# A helical minibinder against a PemK/MazF family toxin

A tryptophan on a β-strand, with charged side chains close by, was the landmark of the binding site on this target, a type II toxin-antitoxin system PemK/MazF family toxin from Actinomycetes. The complexes described here were modelled, and every outcome was computed from them rather than measured.

Target sequence: MRTPVRGEVYFVDLGAELGRKPFAVVSNNHRNRNLSTVLAVRITTTNRNTHIETVVPLGSDCGPLAGWVLCDDVEKLWRDELTAPAGALGPYTMAAVNAGLRAALAL

Starting binder, 79 residues: SIGGHQATLVKLFNQLIAAIDAGDDKRTEELMDKIIREARALKGLSPQAAQETFDKNAPKIKHPKWFRKLSRRFRMLMR

Computed backbone of the complex, before any changes:
């Protein structure tokens, strides 16, 4: 099983009613290598608050991925749930995500 | 009806706890699907009743991994 890397995106199965949803790994790579869980943020195509600093649009540097990263919607995911790779966030989008995470946590 | 969905949810939670205790992962996943489907139907009638019913029953799940998986799905449903 491959170690998840910060910035990688995975589809996570939320069951028949909710389907698969993309999550971007945001935990540091030392943690990703050494623990059974990662911290991730949800990516959504249903956006209600595009002008909030914790809501980050996916840039052109994210390949075919579309939507917004919800930086305040942090989930702890088991590494064995990360079985369906969906690409990665590019460097400009990741810089904005870093800022969104700092805003969400008052850092 | 609200009461009918609530009664069905309670039954499904009891079955889920038994499946978790038996280590039956396939049935556990099936029961989680049924719970979320029933919770969606109840939410359509009363989001408050769906939330209250989930909050009363979900803590009876003592397995941390299954509890967190189901709770995540329910949170996403209620958004």
């Amino acid at each position: 099983m491959r170690t998840p890397v910060r910035g990688e995106v995975y589809f996570v199965d939320l069951g028949a009613e909710l389907g698969r949803k993309p999550f971007a790994v945001v935990s540091n790579n030392h943690r990703n290598r050494n623990l059974s869980t990662v911290l991730a943020v949800r990516i959504t195509t249903t956006n209600r608050n595009t002008h909030i600093e914790t809501v980050v649009p996916l840039g052109s540097d994210c390949g075919p991925l579309a939507g917004w990263v919800l930086c305040d919607d942090v989930e702890k995911l088991w590494r064995d749930e990360l079985t369906a790779p969906a690409g990665a966030l590019g460097p400009y989008t990741m810089a904005a995500v870093n800022a969104g995470l700092r805003a969400a946590l008052a850092l | 009806s609200i009461g009918g969905h609530q009664a069905t949810l309670v039954k499904l939670f009891n079955q889920l706890i038994a499946a978790i205790d038996a280590g039956d992962d396939k049935r556990t996943e099936e029961l989680m699907d049924k719970i979320i489907r029933e919770a969606r139907a109840l939410k359509g009638l009363s989001p408050q009743a769906a939330q209250e019913t989930f909050d009363k029953n979900a803590p009876k799940i003592k397995h941390p991994k299954w509890f967190r998986k189901l709770s995540r799905r329910f949170r996403m449903l209620m958004r």

The binder's second helix lay against the target loop carrying Ala16 and Glu17. Its fourth helix covered the target's hydrophobic Leu14, Phe23, Leu77 and Trp78 and met the charges around them. Each mutant was made from and compared with the reference, the best design up to that point.

## Alanine in place of Lys69, tyrosine in place of Arg73

With alanine in place of Lys69 and tyrosine in place of Arg73, predicted binding was far weaker. These fourth-helix residues had rested against the target's Glu81 and Leu14, respectively. The mutant could not be placed reliably, and neither swap could be blamed alone.

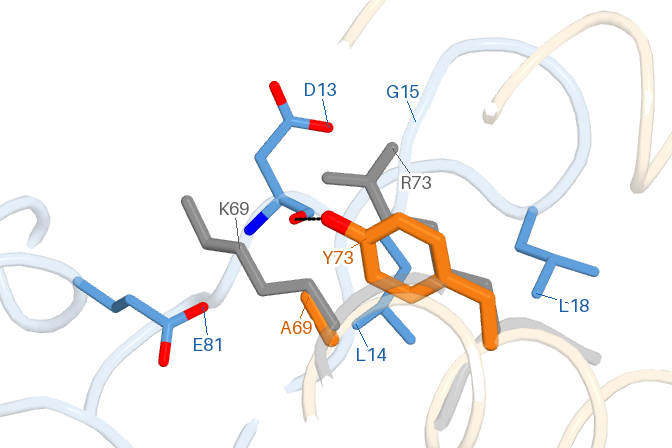
Alanine in place of Lys69 and tyrosine in place of Arg73 near target Leu14 and Glu81, with old side chains gray, new ones orange and target residues blue. Throughout, dashed lines are the polar contacts of just the one model drawn; the text goes by what most predictions agree on, which may be fewer bonds.

## Lysine in place of Ile36

Lysine in place of Ile36 sharply decreased predicted affinity. The isoleucine had lain against target Glu17, and no convincing complex emerged without it. Although lysine could in principle pair with a glutamate, this position probably needed nonpolar packing.

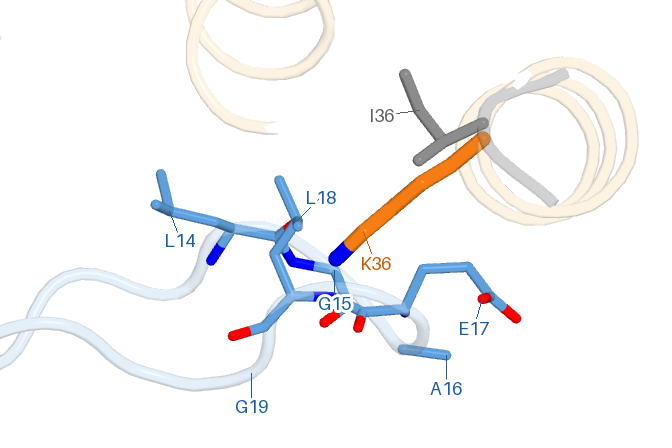
Lysine in place of Ile36, overlaid on the reference pose beside target Glu17 and Leu18.

## Glutamate in place of Lys65, lysine in place of Arg72

Glutamate in place of Lys65, together with lysine in place of Arg72, was expected to reduce affinity greatly. Position 65 lost its salt bridge to target Asp80 and now only grazed Trp78. Lys72 kept the bridge to target Glu81, but lacked arginine's bridge to Glu75 and hydrogen bond to the Lys76 backbone. Either swap could have been costly.

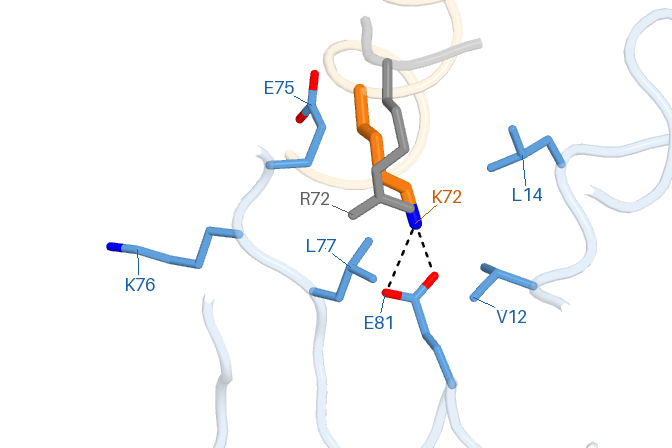
Lysine in place of Arg72 among target Glu75, Lys76, Leu77 and Glu81.

## Tyrosine in place of Arg37

Tyrosine in place of Arg37 left predicted affinity about the same, and the reference stood. The ring still leaned on target Glu17, so the lost salt bridge to that residue seemed dispensable.

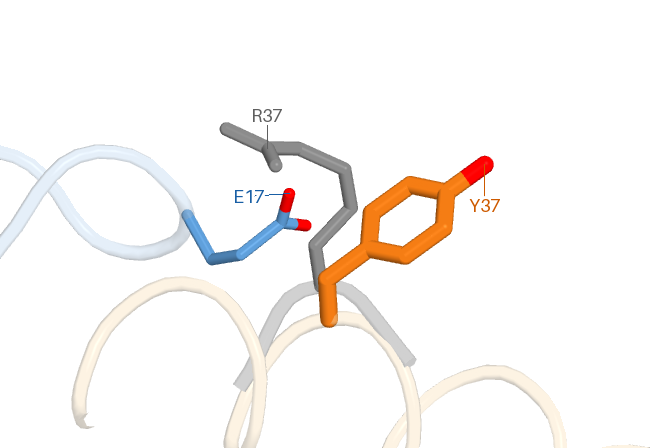
Tyrosine in place of Arg37 beside target Glu17.

## Lysine in place of Ile36, valine in place of Arg73

Combining lysine in place of Ile36 with valine in place of Arg73 made predicted binding much weaker. The original residues had touched target Glu17 and Leu14, whereas the mutant had no dependable pose. Lys36 had done as much alone, leaving valine's effect unknown.

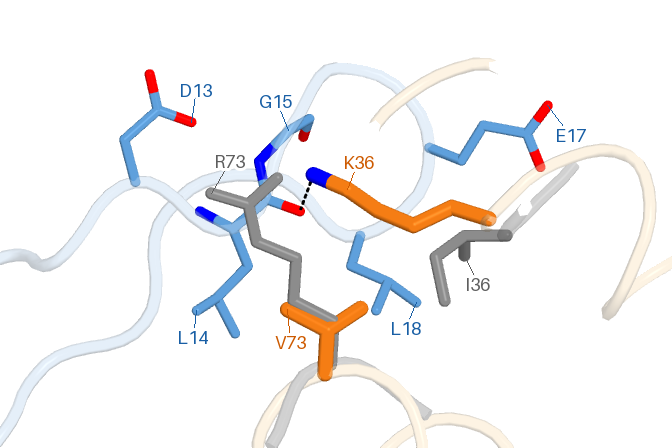
Lysine in place of Ile36 and valine in place of Arg73 near target Glu17 and Leu14.

## Histidine in place of Arg73

With histidine in place of Arg73, predicted affinity was lower. Histidine stayed against target Leu14 and even hydrogen-bonded to its backbone. However, the binder's Arg68, Lys69 and Arg72 lost contacts with target Lys76, Glu81 and Glu75, respectively, which may have outweighed the new bond.

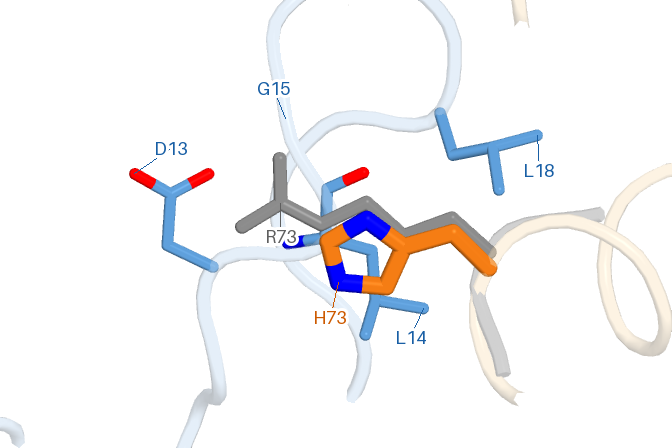
Histidine in place of Arg73 beside target Leu14.

## Lysine in place of Arg75, aspartate in place of Arg79

Lysine in place of Arg75 and aspartate in place of Arg79 increased predicted affinity, and this mutant became the reference. Arg79 had paired with target Asp73 but sat near the positive Arg42. Asp79 bridged to Arg42 instead and made a backbone hydrogen bond to target Arg48, though it lay near the negative Asp73. Lys75 kept the bridge to target Glu75 and added one to Asp73. Better charge matching was the likely benefit.

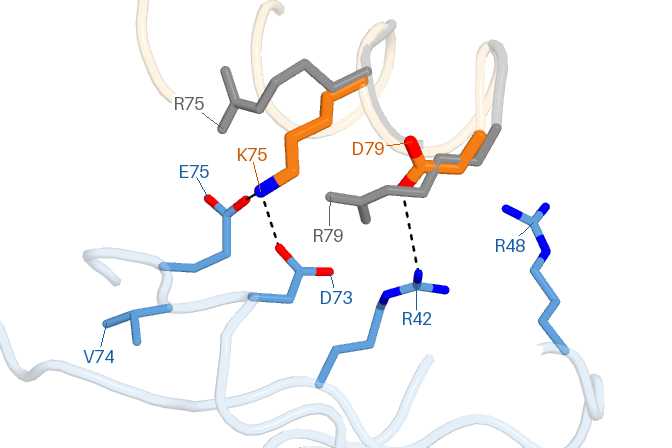
Lysine in place of Arg75 and aspartate in place of Arg79 near target Arg42, Arg48, Asp73 and Glu75.

## Arginine in place of Lys75, glutamate in place of Asp79

Arginine in place of Lys75 with glutamate in place of Asp79 made little difference to predicted binding, so Lys75 and Asp79 stayed. The bridges to target Glu75 and Arg42 survived, while the bonds to Asp73 and Arg48 went. Since Arg75 was the starting residue, the earlier gain probably came from having an acid at position 79.

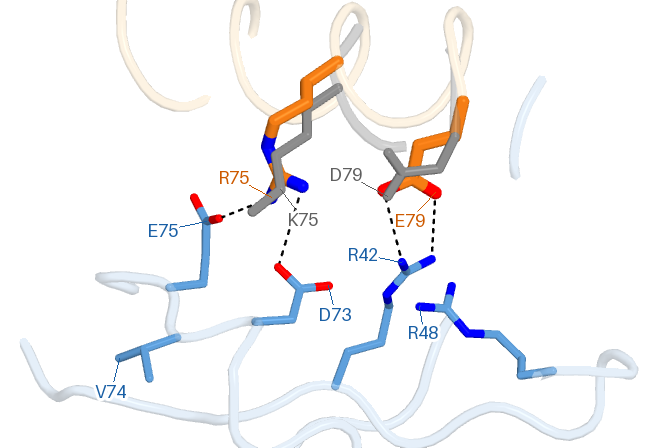
Arginine in place of Lys75 and glutamate in place of Asp79 near target Arg42, Asp73 and Glu75.

## Proline in place of Arg72

Proline in place of Arg72 gave far lower predicted affinity. Arginine had tied together target Glu75, Glu81 and the Lys76 backbone while lying on Leu77, and the mutant found no reliable position. Proline offers none of those polar bonds and may also have distorted the helix.

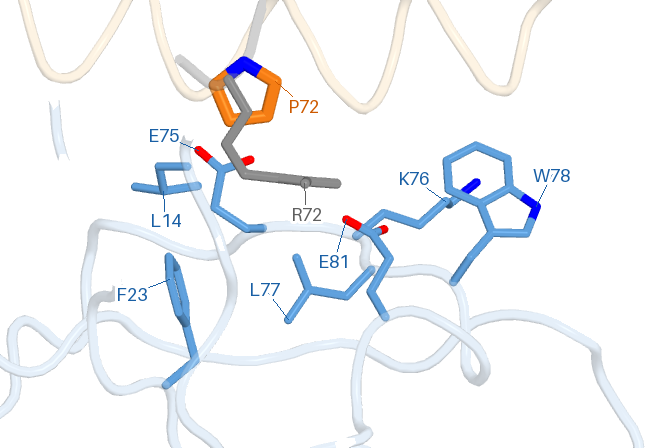
Proline in place of Arg72, overlaid on the reference pose near target Glu75, Lys76 and Glu81.

## Threonine in place of Arg73, histidine in place of Lys75

For threonine in place of Arg73 plus histidine in place of Lys75, predicted binding was weaker. Thr73 touched target Leu18 rather than Leu14. His75, probably uncharged, lost the bridges to target Asp73 and Glu75, and the binder's Arg72 also lost its bridge to Glu75. The two swaps' contributions could not be separated.

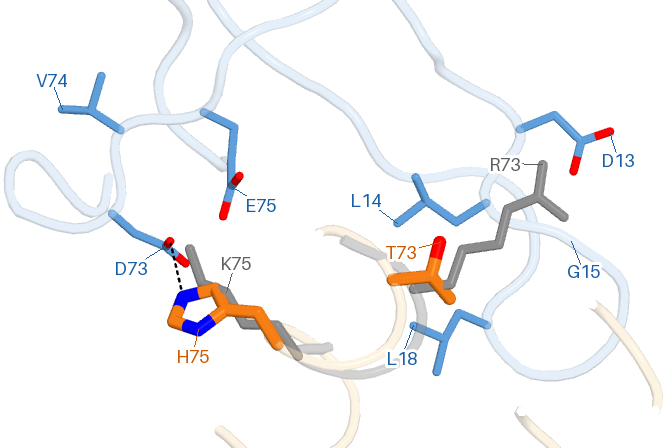
Threonine in place of Arg73 and histidine in place of Lys75 near target Leu14, Leu18, Asp73 and Glu75.

## Lysine in place of Arg37, methionine in place of Arg68

With lysine in place of Arg37 and methionine in place of Arg68, predicted affinity held steady, and neither was kept. Lys37 touched target Glu17 without the former salt bridge. Met68 removed a positive charge near target Lys76 and lay against that residue, but gave up contact with Trp78, perhaps an even trade.

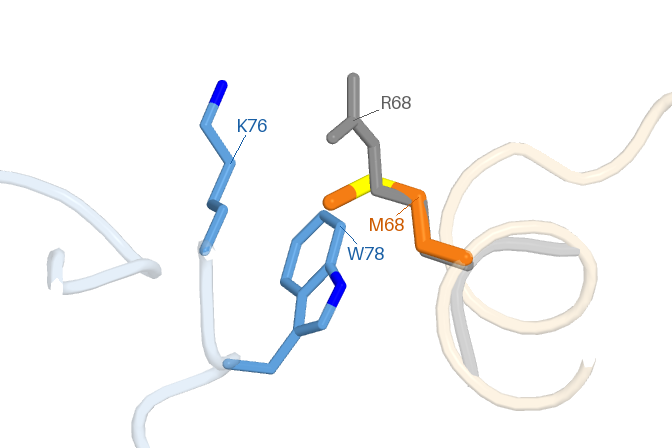
Methionine in place of Arg68 beside target Lys76 and Trp78.

## Glutamate in place of Pro64

Glutamate in place of Pro64 was expected to enhance affinity, and it was carried into the reference. Proline had only brushed target Trp78. Glutamate settled against the ring and formed a salt bridge with target Lys76, while the binder's Arg72 gained contact with target Leu14. Both its reach and its charge plausibly suited this spot.

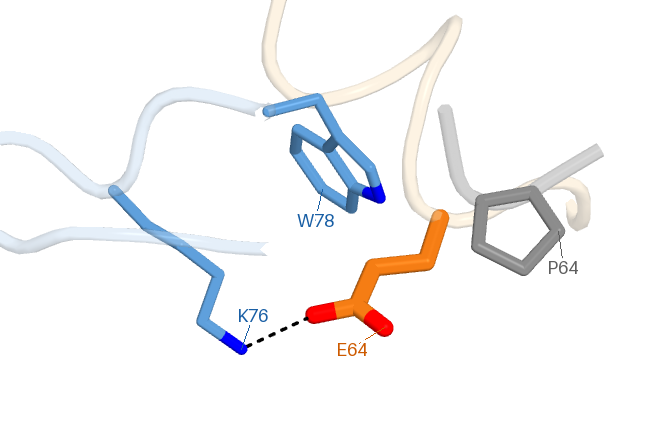
Glutamate in place of Pro64 beside target Lys76 and Trp78.

## Tyrosine in place of Arg72

Tyrosine in place of Arg72 decreased predicted affinity steeply. The ring lay against target Phe23 and Glu75, but the salt bridges to Glu75 and Glu81 and the hydrogen bond to the Lys76 backbone were gone. Bulk apparently could not replace arginine's polar network.

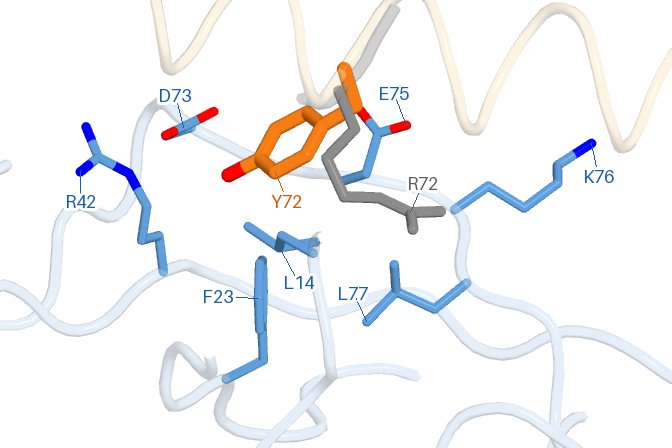
Tyrosine in place of Arg72 near target Phe23, Glu75 and Lys76.

## Lysine in place of Arg37

On its own, lysine in place of Arg37 left predicted binding essentially unchanged and was not kept. Like tyrosine, it preserved contact with target Glu17 without the salt bridge, again suggesting that this bond added little.

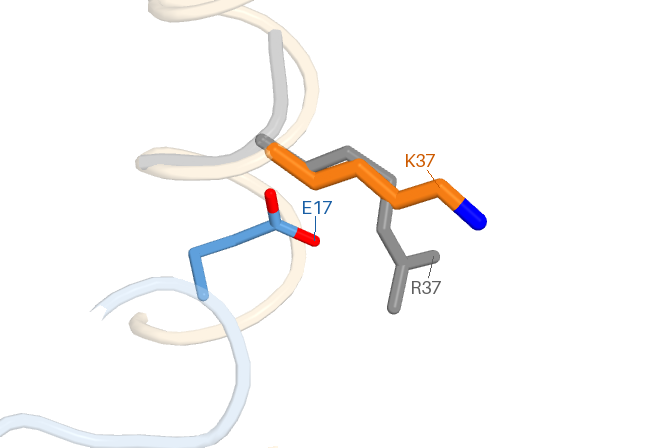
Lysine in place of Arg37 beside target Glu17.

## Valine in place of Ile17

Valine in place of the binder's Ile17 had no clear effect on predicted affinity, and isoleucine stayed. Neither side chain at this first-helix position made lasting contact with the target.

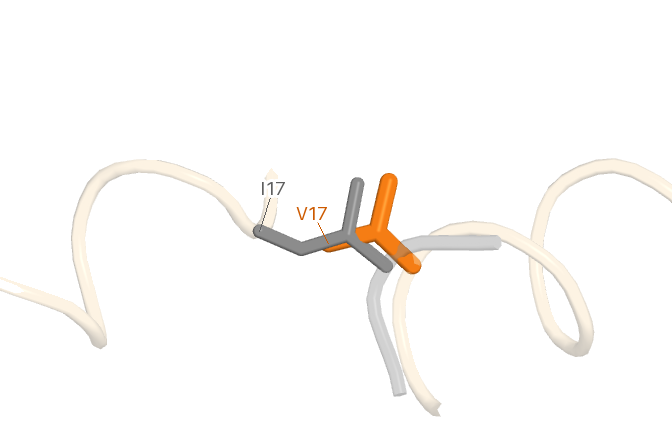
Valine in place of Ile17, with no target residue near enough to draw.

## Lysine in place of Glu64

Lysine in place of Glu64 weakened predicted binding. The bridge to target Lys76 disappeared, Trp78 was scarcely touched, and the binder's Lys69 came away from target Glu81. Like the comparison with proline, this pointed to a preference for an acid here, as length alone was not enough.

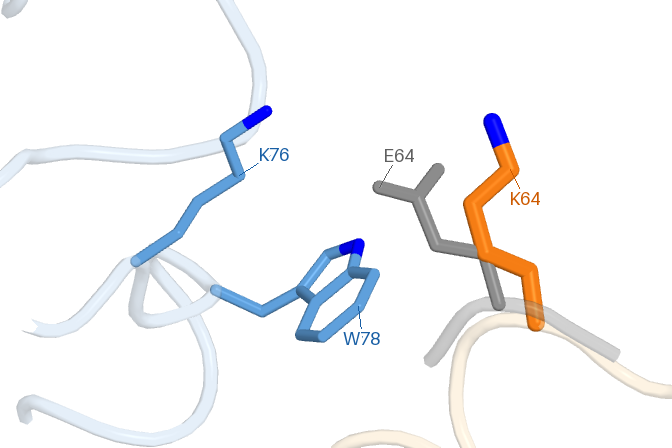
Lysine in place of Glu64 beside target Lys76 and Trp78.

## The best design and what the predictions favored

The best design carried glutamate in place of Pro64, lysine in place of Arg75 and aspartate in place of Arg79. Its interface was modelled with confidence, and its predicted binding was far stronger than the starting binder's.

Final sequence: SIGGHQATLVKLFNQLIAAIDAGDDKRTEELMDKIIREARALKGLSPQAAQETFDKNAPKIKHEKWFRKLSRRFKMLMD

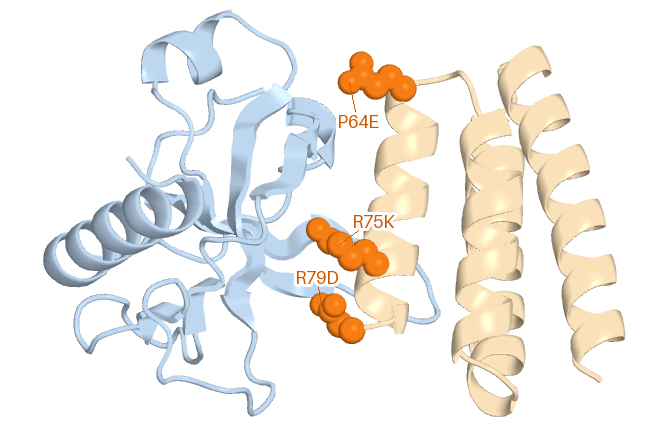
The whole final complex, with the target pale blue, the binder pale orange and side chains that differ from the start as orange spheres.

The predictions favored a fourth helix whose charges mirrored the target's. At its center was Arg72, reaching target Glu75, Glu81 and the Lys76 backbone. Around it they favored glutamate at binder position 64 for target Lys76 and Trp78, lysine or arginine at 75 for target Glu75, and either acid at 79 for target Arg42. Binder Ile36 against target Glu17 and binder Arg73 against target Leu14 were best retained. The binder's Met76 covered target Leu14 and Phe23 but was never varied, while positions 17, 37 and 68 tolerated the swaps tried.

The swaps to avoid were lysine at binder position 36 or 64, histidine at 73, and proline or tyrosine at 72. Removing the positive charge at 65, 69 or 75 also looked risky, although each was tested only alongside another swap.